# Edits to a nanobody against a nuclear transport factor 2 family protein

Target, a nuclear transport factor 2 family protein from Actinomycetes: MTGCDAPTAAERAAATDTLTGLLHALDALDWAGARVYLADRLRTDYTELFGGEPAEQTGDELIAQWQGLLPGFTATQHLVGPALVQRRADGLRLETHVAGQHVVADAPGGQVWAVYGNYLVTLLPAGARYVITDLVLQLHFVNGNTDLPLLAAERATSDPRTPRAG

Starting nanobody, numbered sequentially along the chain: QVQLVEYGGGSVQAGGYLRLSCVASGSGFVIWQNGWYRQAPGKERELVASILSTGRTNYADSVKGRFTISRDNAKNTVYLQMNSLKPEDTAVYYCAALAGEGRWKVYWGQGTQVTVSS

Predicted structure:
């Protein structure tokens, strides 16, 4: 990492809390809580996992995309490792390992689908917090039943799980 | 919206082969995962083969080694090559696609009958 100042401890904590906060909110289906961590417009790149092309979209559109998938799992849990954070001219850059566990109870072929990779995240200050402006999943591998996204996307419409209070 | 149409079903004797195709049409869609499902009378629908947009495939144990799923992106078409067919493969076969920008949806074809006689 050349040509950039090291981030302060506060900047490192804020960047890490932003991604971790987003992932906790997504696992809880707390859409309003998730939305606060997203810029009004951001770039997303999940092409290594799902194919297609990188997208530029609104934070609301990205929330709607997750609403079409995550409620179809019986449970999800996204764990991240310690982050590498760098200061850039236009904000902060964060890289961390992610392990996303996804369950559809009683799914034929196995009930677990797990995604392992890196999140590469760009964050800009927005008032007292940071918001994500670029979110990239760099895939290492998947494990388990790779049919679960197909099953969960259908279930998100026909039999979604209910968010739990608190 | 995505519309899926299956072709290639029919009757064949045990040990024979069939090739199913599923043509996707519509506008403004991105397909991330395709699947072939089958449903025999009185049984639950089961996924027999799937292919991700990355080219990664998966097969049910009952068809592994006999069925091959493939995809032709230029034609928006997914194929299921079914070899060494057995009477227990008799079912209605459905094409499925996980597609849609902004909201994830599964789209289904109408189904095509495959009958394998001894």
């Amino acid at each position: 990492m050349t040509g950039c100042d090291a981030p302060t401890a506060a900047e490192r904590a804020a960047a890490t809390d932003t991604l971790t906060g987003l992932l906790h909110a997504l696992d809880a289906l707390d859409w309003a809580g998730a939305r606060v961590y997203l810029a009004d417009r951001l770039r997303t790149d999940y092409t290594e996992l799902f194919g297609g092309e990188p997208a530029e979209q609104t934070g609301d559109e990205l929330i709607a995309q997750w609403q079409g998938l995550l409620p179809g799992f019986t449970a999800t849990q996204h764990l991240v490792g310690p982050a590498l954070v760098q200061r850039r001219a236009d904000g902060l850059r964060l890289e961390t390992h992610v392990a996303g566990q996804h369950v559809v109870a009683d799914a034929p072929g196995g009930q677990v689908w797990a995604v392992y990779g890196n999140y590469l995240v760009t964050l800009l200050p927005a008032g007292a917090r940071y918001v994500i402006t670029d979110l990239v999943l760099q895939l290492h591998f998947v494990n388990g039943n790779t049919d679960l996204p197909l099953l969960a996307a259908e279930r998100a419409t026909s039999d979604p799980r209910t968010p739990r209070a608190g | 919206q995505v519309q899926l149409v299956e072709y290639g079903g029919g009757s064949v004797q045990a040990g024979g082969y069939l090739r199913l195709s599923c043509v996707a049409s519509g506008s403004g869609f991105v397909i991330w995962q395709n699947g072939w499902y089958r449903q025999a009378p009185g049984k639950e629908r089961e996924l027999v083969a799937s292919i991700l947009s990355t080219g990664r495939t998966n097969y049910a144990d009952s068809v592994k080694g006999r069925f091959t799923i493939s995809r032709d992106n230029a034609k928006n078409t997914v194929y299921l090559q079914m070899n060494s067919l057995k009477p227990e493969d008799t079912a209605v076969y459905y094409c499925a696609a996980l597609a849609g920008e902004g909201r994830w949806k599964v789209y289904w074809g109408q189904g095509t009958q495959v009958t394998v006689s001894s």

All structures and outcomes here are computed predictions, with nothing measured in the laboratory.

## Round 1: A97P

The edit A97P in the binder's CDR3 sharply decreases predicted affinity relative to the starting design, which remains the current lead. A97 only grazes target L150, yet the proline variant cannot be placed reliably on the target. Proline restricts the backbone and removes an amide hydrogen, so it may distort the base of CDR3.

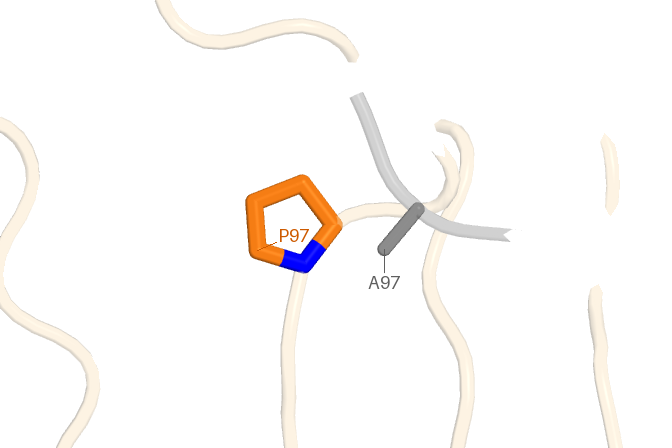
The binder's A97P site, with the old side chain gray and the new one orange; target residues, blue in other close-ups, are too distant to appear. Dashes in these pictures mark polar contacts in a single prediction; some don't hold up in repeat predictions, and the text doesn't count them.

## Round 2: S50Y

With S50Y in CDR2, predicted binding is greatly reduced. The binder's serine hydrogen-bonds to target D147, whereas the variant has no dependable binding arrangement. Tyrosine also carries a hydroxyl, but on a ring that is probably too bulky for this spot.

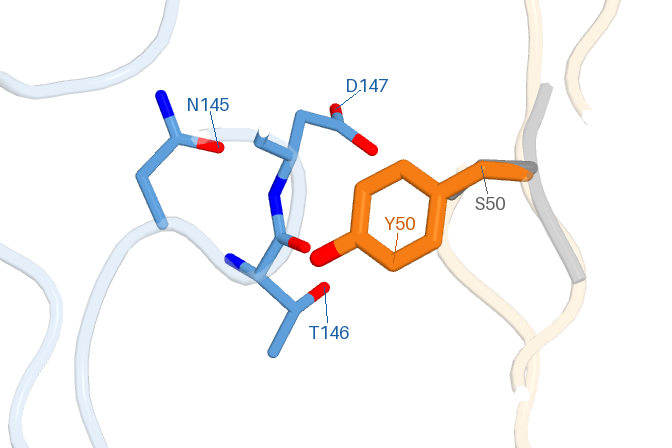
S50Y overlaid on the earlier pose, beside target N145, T146 and D147.

## Round 3: Q33P

Q33P in CDR1 is expected to give a much weaker binder. Q33 hydrogen-bonds to target D147 and the backbone of T146 and L150, and also rests against L150. The variant's placement is uncertain, but proline has no side-chain amide to supply those bonds.

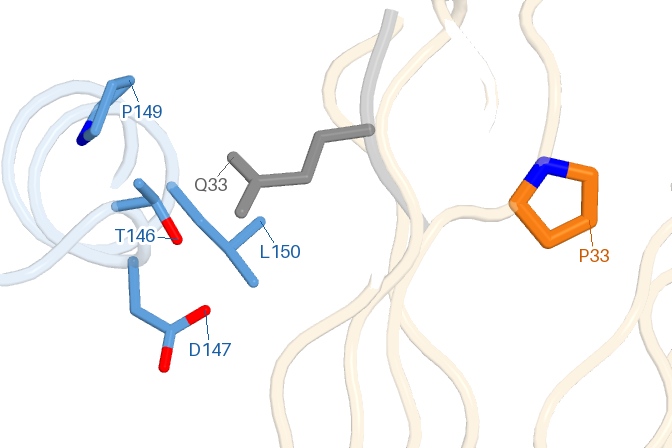
Q33P superimposed on the earlier pose, with target T146, D147, P149 and L150.

## Round 4: S50E

Predicted affinity decreases steeply with the CDR2 edit S50E, and no convincing complex emerges. Glutamate replaces a hydrogen-bond partner of target D147 with a longer, like-charged side chain. Together with S50Y, this suggests that the position needs a small, neutral, polar residue.

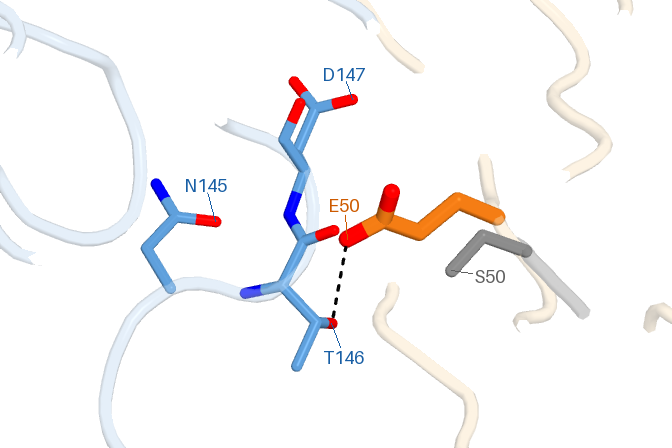
S50E beside target N145, T146 and D147.

## Round 5: L98R

L98R in CDR3 greatly reduces predicted binding. The leucine lies against target P149, L150 and A153, a nonpolar patch on a helix. The variant's contacts cannot be assigned reliably, but burying a charged arginine on that patch would probably be costly.

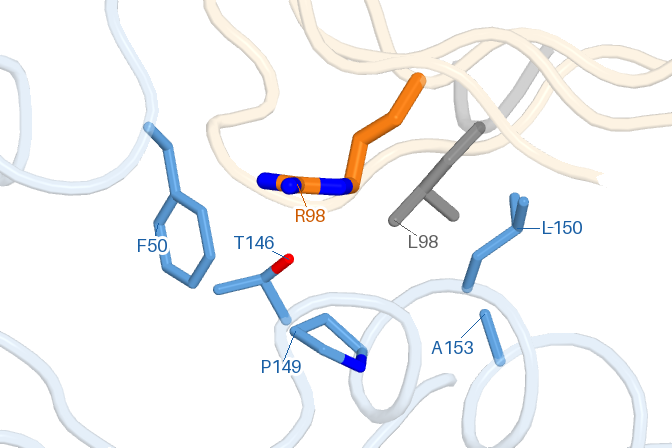
L98R with target F50, T146, P149, L150 and A153.

## Round 6: G102S

The CDR3 variant G102S is expected to be a weaker binder. G102 makes only marginal contact with target Q65, and the serine variant has no well-defined pose. Contacts do not explain the loss, though the loop may need glycine's backbone freedom.

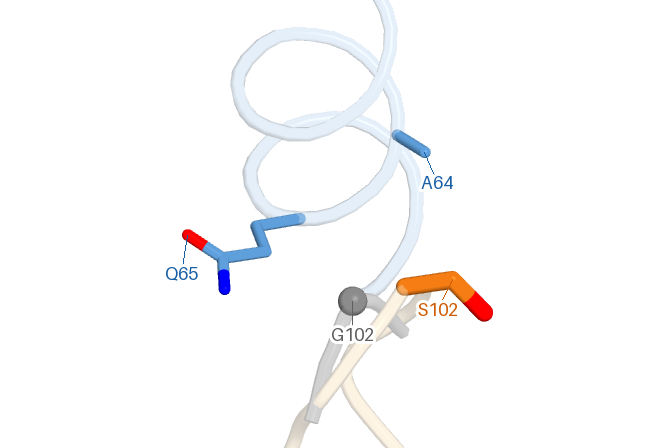
G102S near target A64 and Q65.

## Round 7: Q33E and T54D

Combining Q33E in CDR1 with T54D in CDR2 strongly decreases predicted affinity and leaves the pose unresolved. Glutamate keeps the shape of Q33 but loses its hydrogen-bond donor and would put negative charge beside target D147. Binder T54 has no consistent target contact, making Q33E the likelier cause, although the edits are not separated.

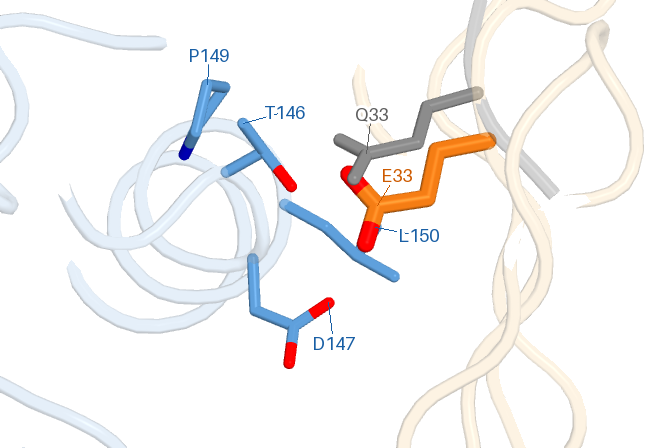
Q33E with target T146, D147, P149 and L150.

## Round 8: S53D

Predicted binding is reduced by S53D in CDR2. The serine brushes target F50 and G51, and the variant cannot be positioned with confidence. An aromatic ring and a glycine plausibly offer little compensation for stripping water from a carboxylate.

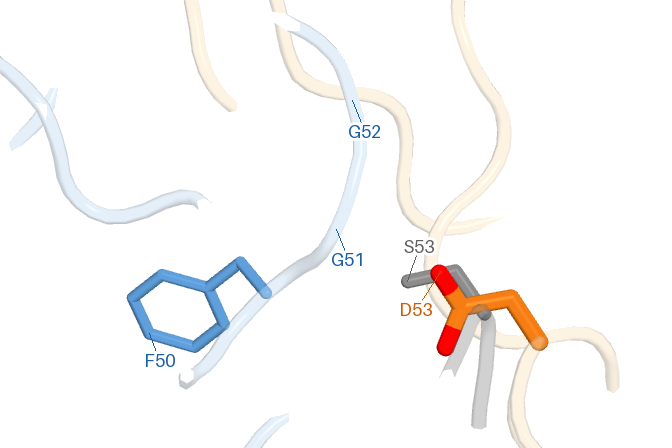
S53D near target F50, G51 and G52.

## Round 9: W32E

W32E in CDR1 decreases predicted affinity. Tryptophan covers target F50 and G51, while glutamate retains only the F50 contact. The smaller, charged side chain appears to be a poorer match for this nonpolar surface.

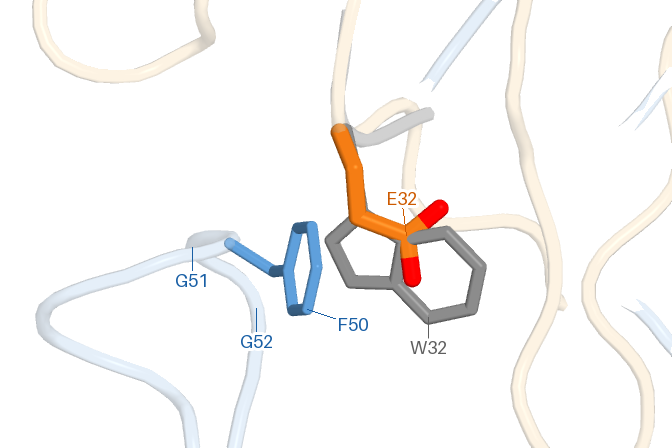
W32E beside target F50, G51 and G52.

## Round 10: S53T and V106K

A design carrying S53T in CDR2 and V106K in CDR3 is expected to be a far weaker binder, and its pose is uncertain. In the current lead, S53 skims target F50 and G51, while V106 sits against target L150, A153 and E154. Lysine may suit that largely nonpolar patch poorly despite the nearby glutamate, but threonine's added methyl could also contribute.

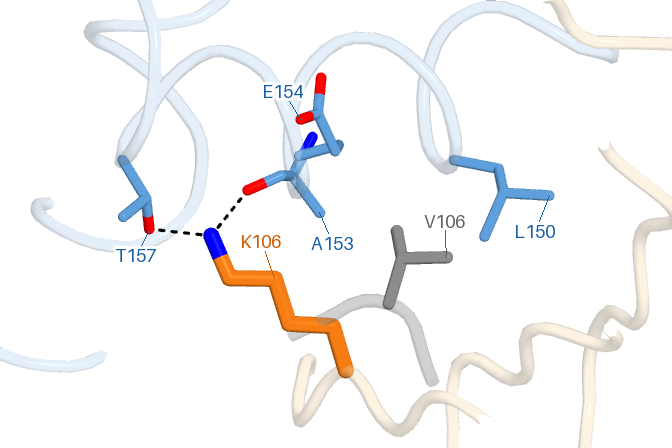
V106K with target L150, A153, E154 and T157.

## Round 11: W32Y and R103F

With W32Y in CDR1 and R103F in CDR3, predicted binding is greatly improved, and both edits pass into the current lead. R103 has no lasting target contact, whereas F103 nestles against target Y46, F50, L62 and Q65. Y32 keeps the contact with target F50 but not G51. Elsewhere, binder R45 gains contact with target E154, and binder V106 loses target L150.

A phenyl ring suits this mostly aromatic and aliphatic surface, but the gain cannot be assigned to either edit alone.

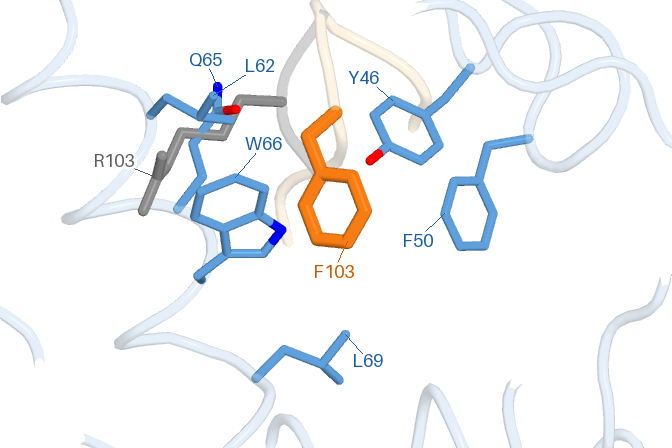
R103F with the old binder overlaid on the new pose, among target Y46, F50, L62, Q65, W66 and L69.

## Round 12: Y32V

Against the current lead, Y32V in CDR1 sharply decreases predicted affinity. Both side chains touch target F50, so the direct contact does not explain the drop. Binder Y37 loses a hydrogen bond to the backbone of target L150, while binder V106 regains contact with that leucine. An aromatic ring at position 32 may seat the binder in a way that neither valine nor glutamate can.

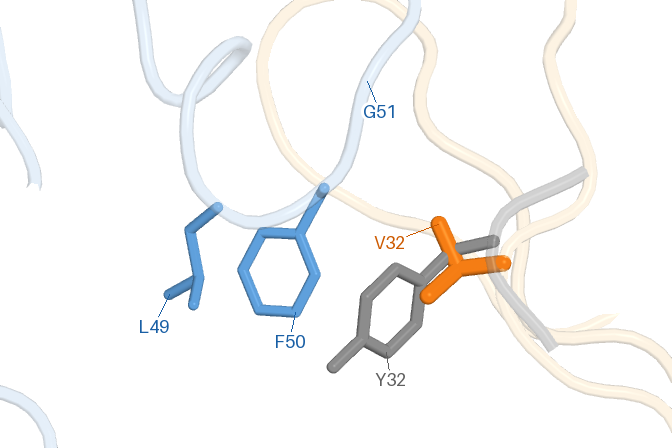
Y32V beside target L49, F50 and G51.

## Round 13: F103A and V106L

Predicted binding is essentially unchanged by the CDR3 pair F103A and V106L, and neither edit is kept. A103 gives up the contacts with target Y46, F50, L62 and Q65. L106 reaches target E154 in addition to A153, and binder R45 forms a salt bridge with E154. Either these gains offset the missing ring, or F103 contributes less than its contacts suggest.

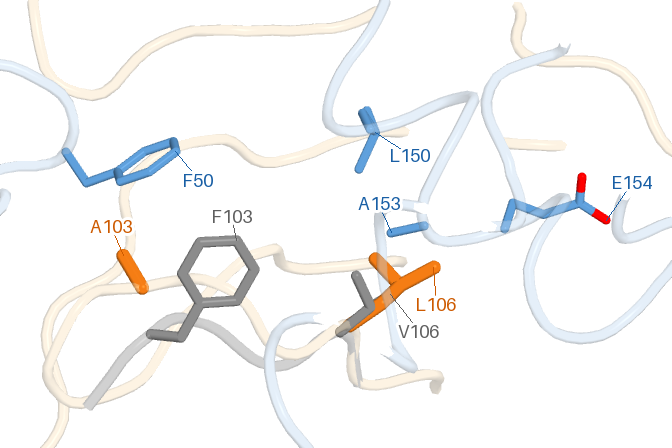
F103A and V106L with the old binder aligned to the new pose, alongside target F50, L150, A153 and E154.

## Round 14: L98E

The CDR3 edit L98E causes a large decrease in predicted affinity. In the current lead, L98 contacts target F50 and P149; glutamate meets L150 instead. Binder Q33 loses its bond to the backbone of target T146, and binder L47 loses contact with target L151.

New interactions fail to compensate: binder Y37 and G102 bond to the backbone of target L151 and E53, respectively, and binder A96 touches target L150. Since both charges fare badly, position 98 probably needs a hydrophobic side chain.

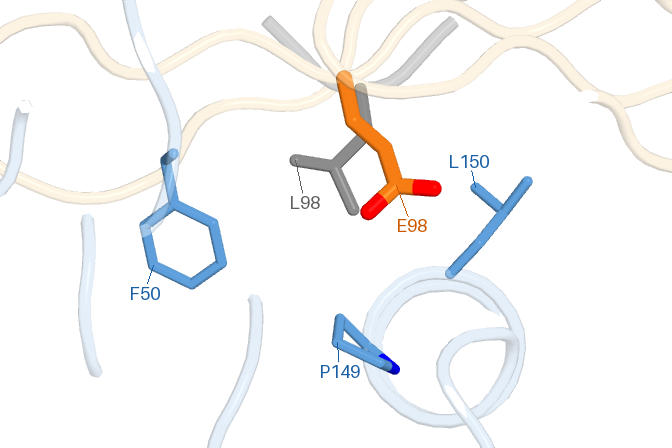
L98E with target F50, P149 and L150.

## Round 15: G100L

G100L in CDR3 increases predicted affinity and joins the current lead. The glycine lies at the fringe of target F50, G51 and G52, whereas leucine leans on target Q65 in a shifted pose. Binder R56 now meets target T146, and binder V106 adds target L150 and E154. Binder Q33 gives up its bond to the T146 backbone, and binder Y37 loses both its hydrogen bond and its packing with L150. The benefit may come from this reseating as much as from the leucine's own contact.

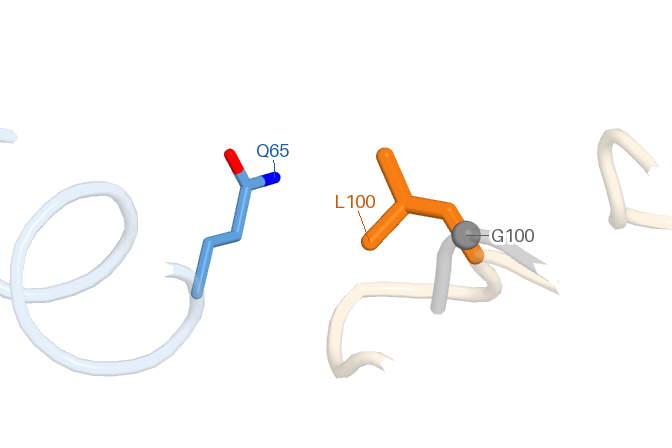
G100L beside target Q65, with the old binder superimposed on the new pose.

## Round 16: S53W

The CDR2 variant S53W is expected to be a stronger binder and becomes the current lead. Before the edit, serine hydrogen-bonds to the backbone of target F50. Tryptophan instead bonds to the backbone of target L49 and spreads across L49, F50 and G51. Its indole offers both a hydrogen-bond donor and a broad nonpolar face, a combination that aspartate and threonine lack and that may explain the gain.

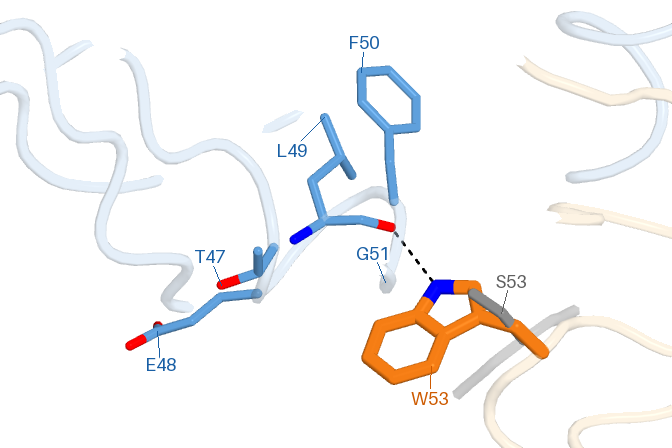
S53W with target T47, E48, L49, F50 and G51.

## The design with W32Y, S53W, G100L and R103F

The overall best design has a confidently modelled interface and greatly improved predicted binding relative to the start.

Final sequence: QVQLVEYGGGSVQAGGYLRLSCVASGSGFVIYQNGWYRQAPGKERELVASILWTGRTNYADSVKGRFTISRDNAKNTVYLQMNSLKPEDTAVYYCAALALEGFWKVYWGQGTQVTVSS

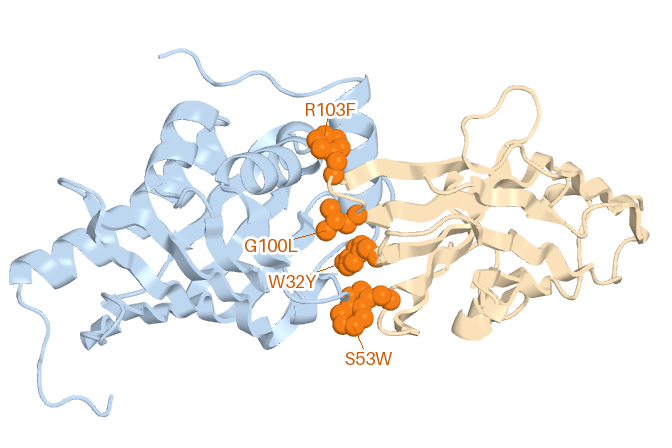
The whole final complex, with the target pale blue, the binder pale orange and the side chains changed by W32Y, S53W, G100L and R103F as orange spheres.

## What this target wants from a binder

The predictions favor nonpolar cover over two target regions. Around target L49, F50 and G51, they favor aromatic binder residues at positions 32 and 53. Nearby, binder W104, which is never edited, contacts target F50, Q65 and L69, and binder L100 adds contact with Q65. The case for binder F103 is less clear: it is only changed alongside other edits and is not among the final contacts.

On the target helix bearing P149, L150 and A153, the predictions favor leucine at binder position 98 and an aliphatic residue at 106. Beside target D147, they favor the binder's neutral hydrogen-bonding residues: Q33, which keeps its bond in the final design, and the small S50, which bonds there at the start.

The edits to avoid, by these predictions, are charges at binder position 98, acids at 32, 50 or 53, valine at 32, bulk at 50, proline at 33 or 97, and serine in place of G102. Q33E and V106K also look unfavorable, although each is seen only with a second edit.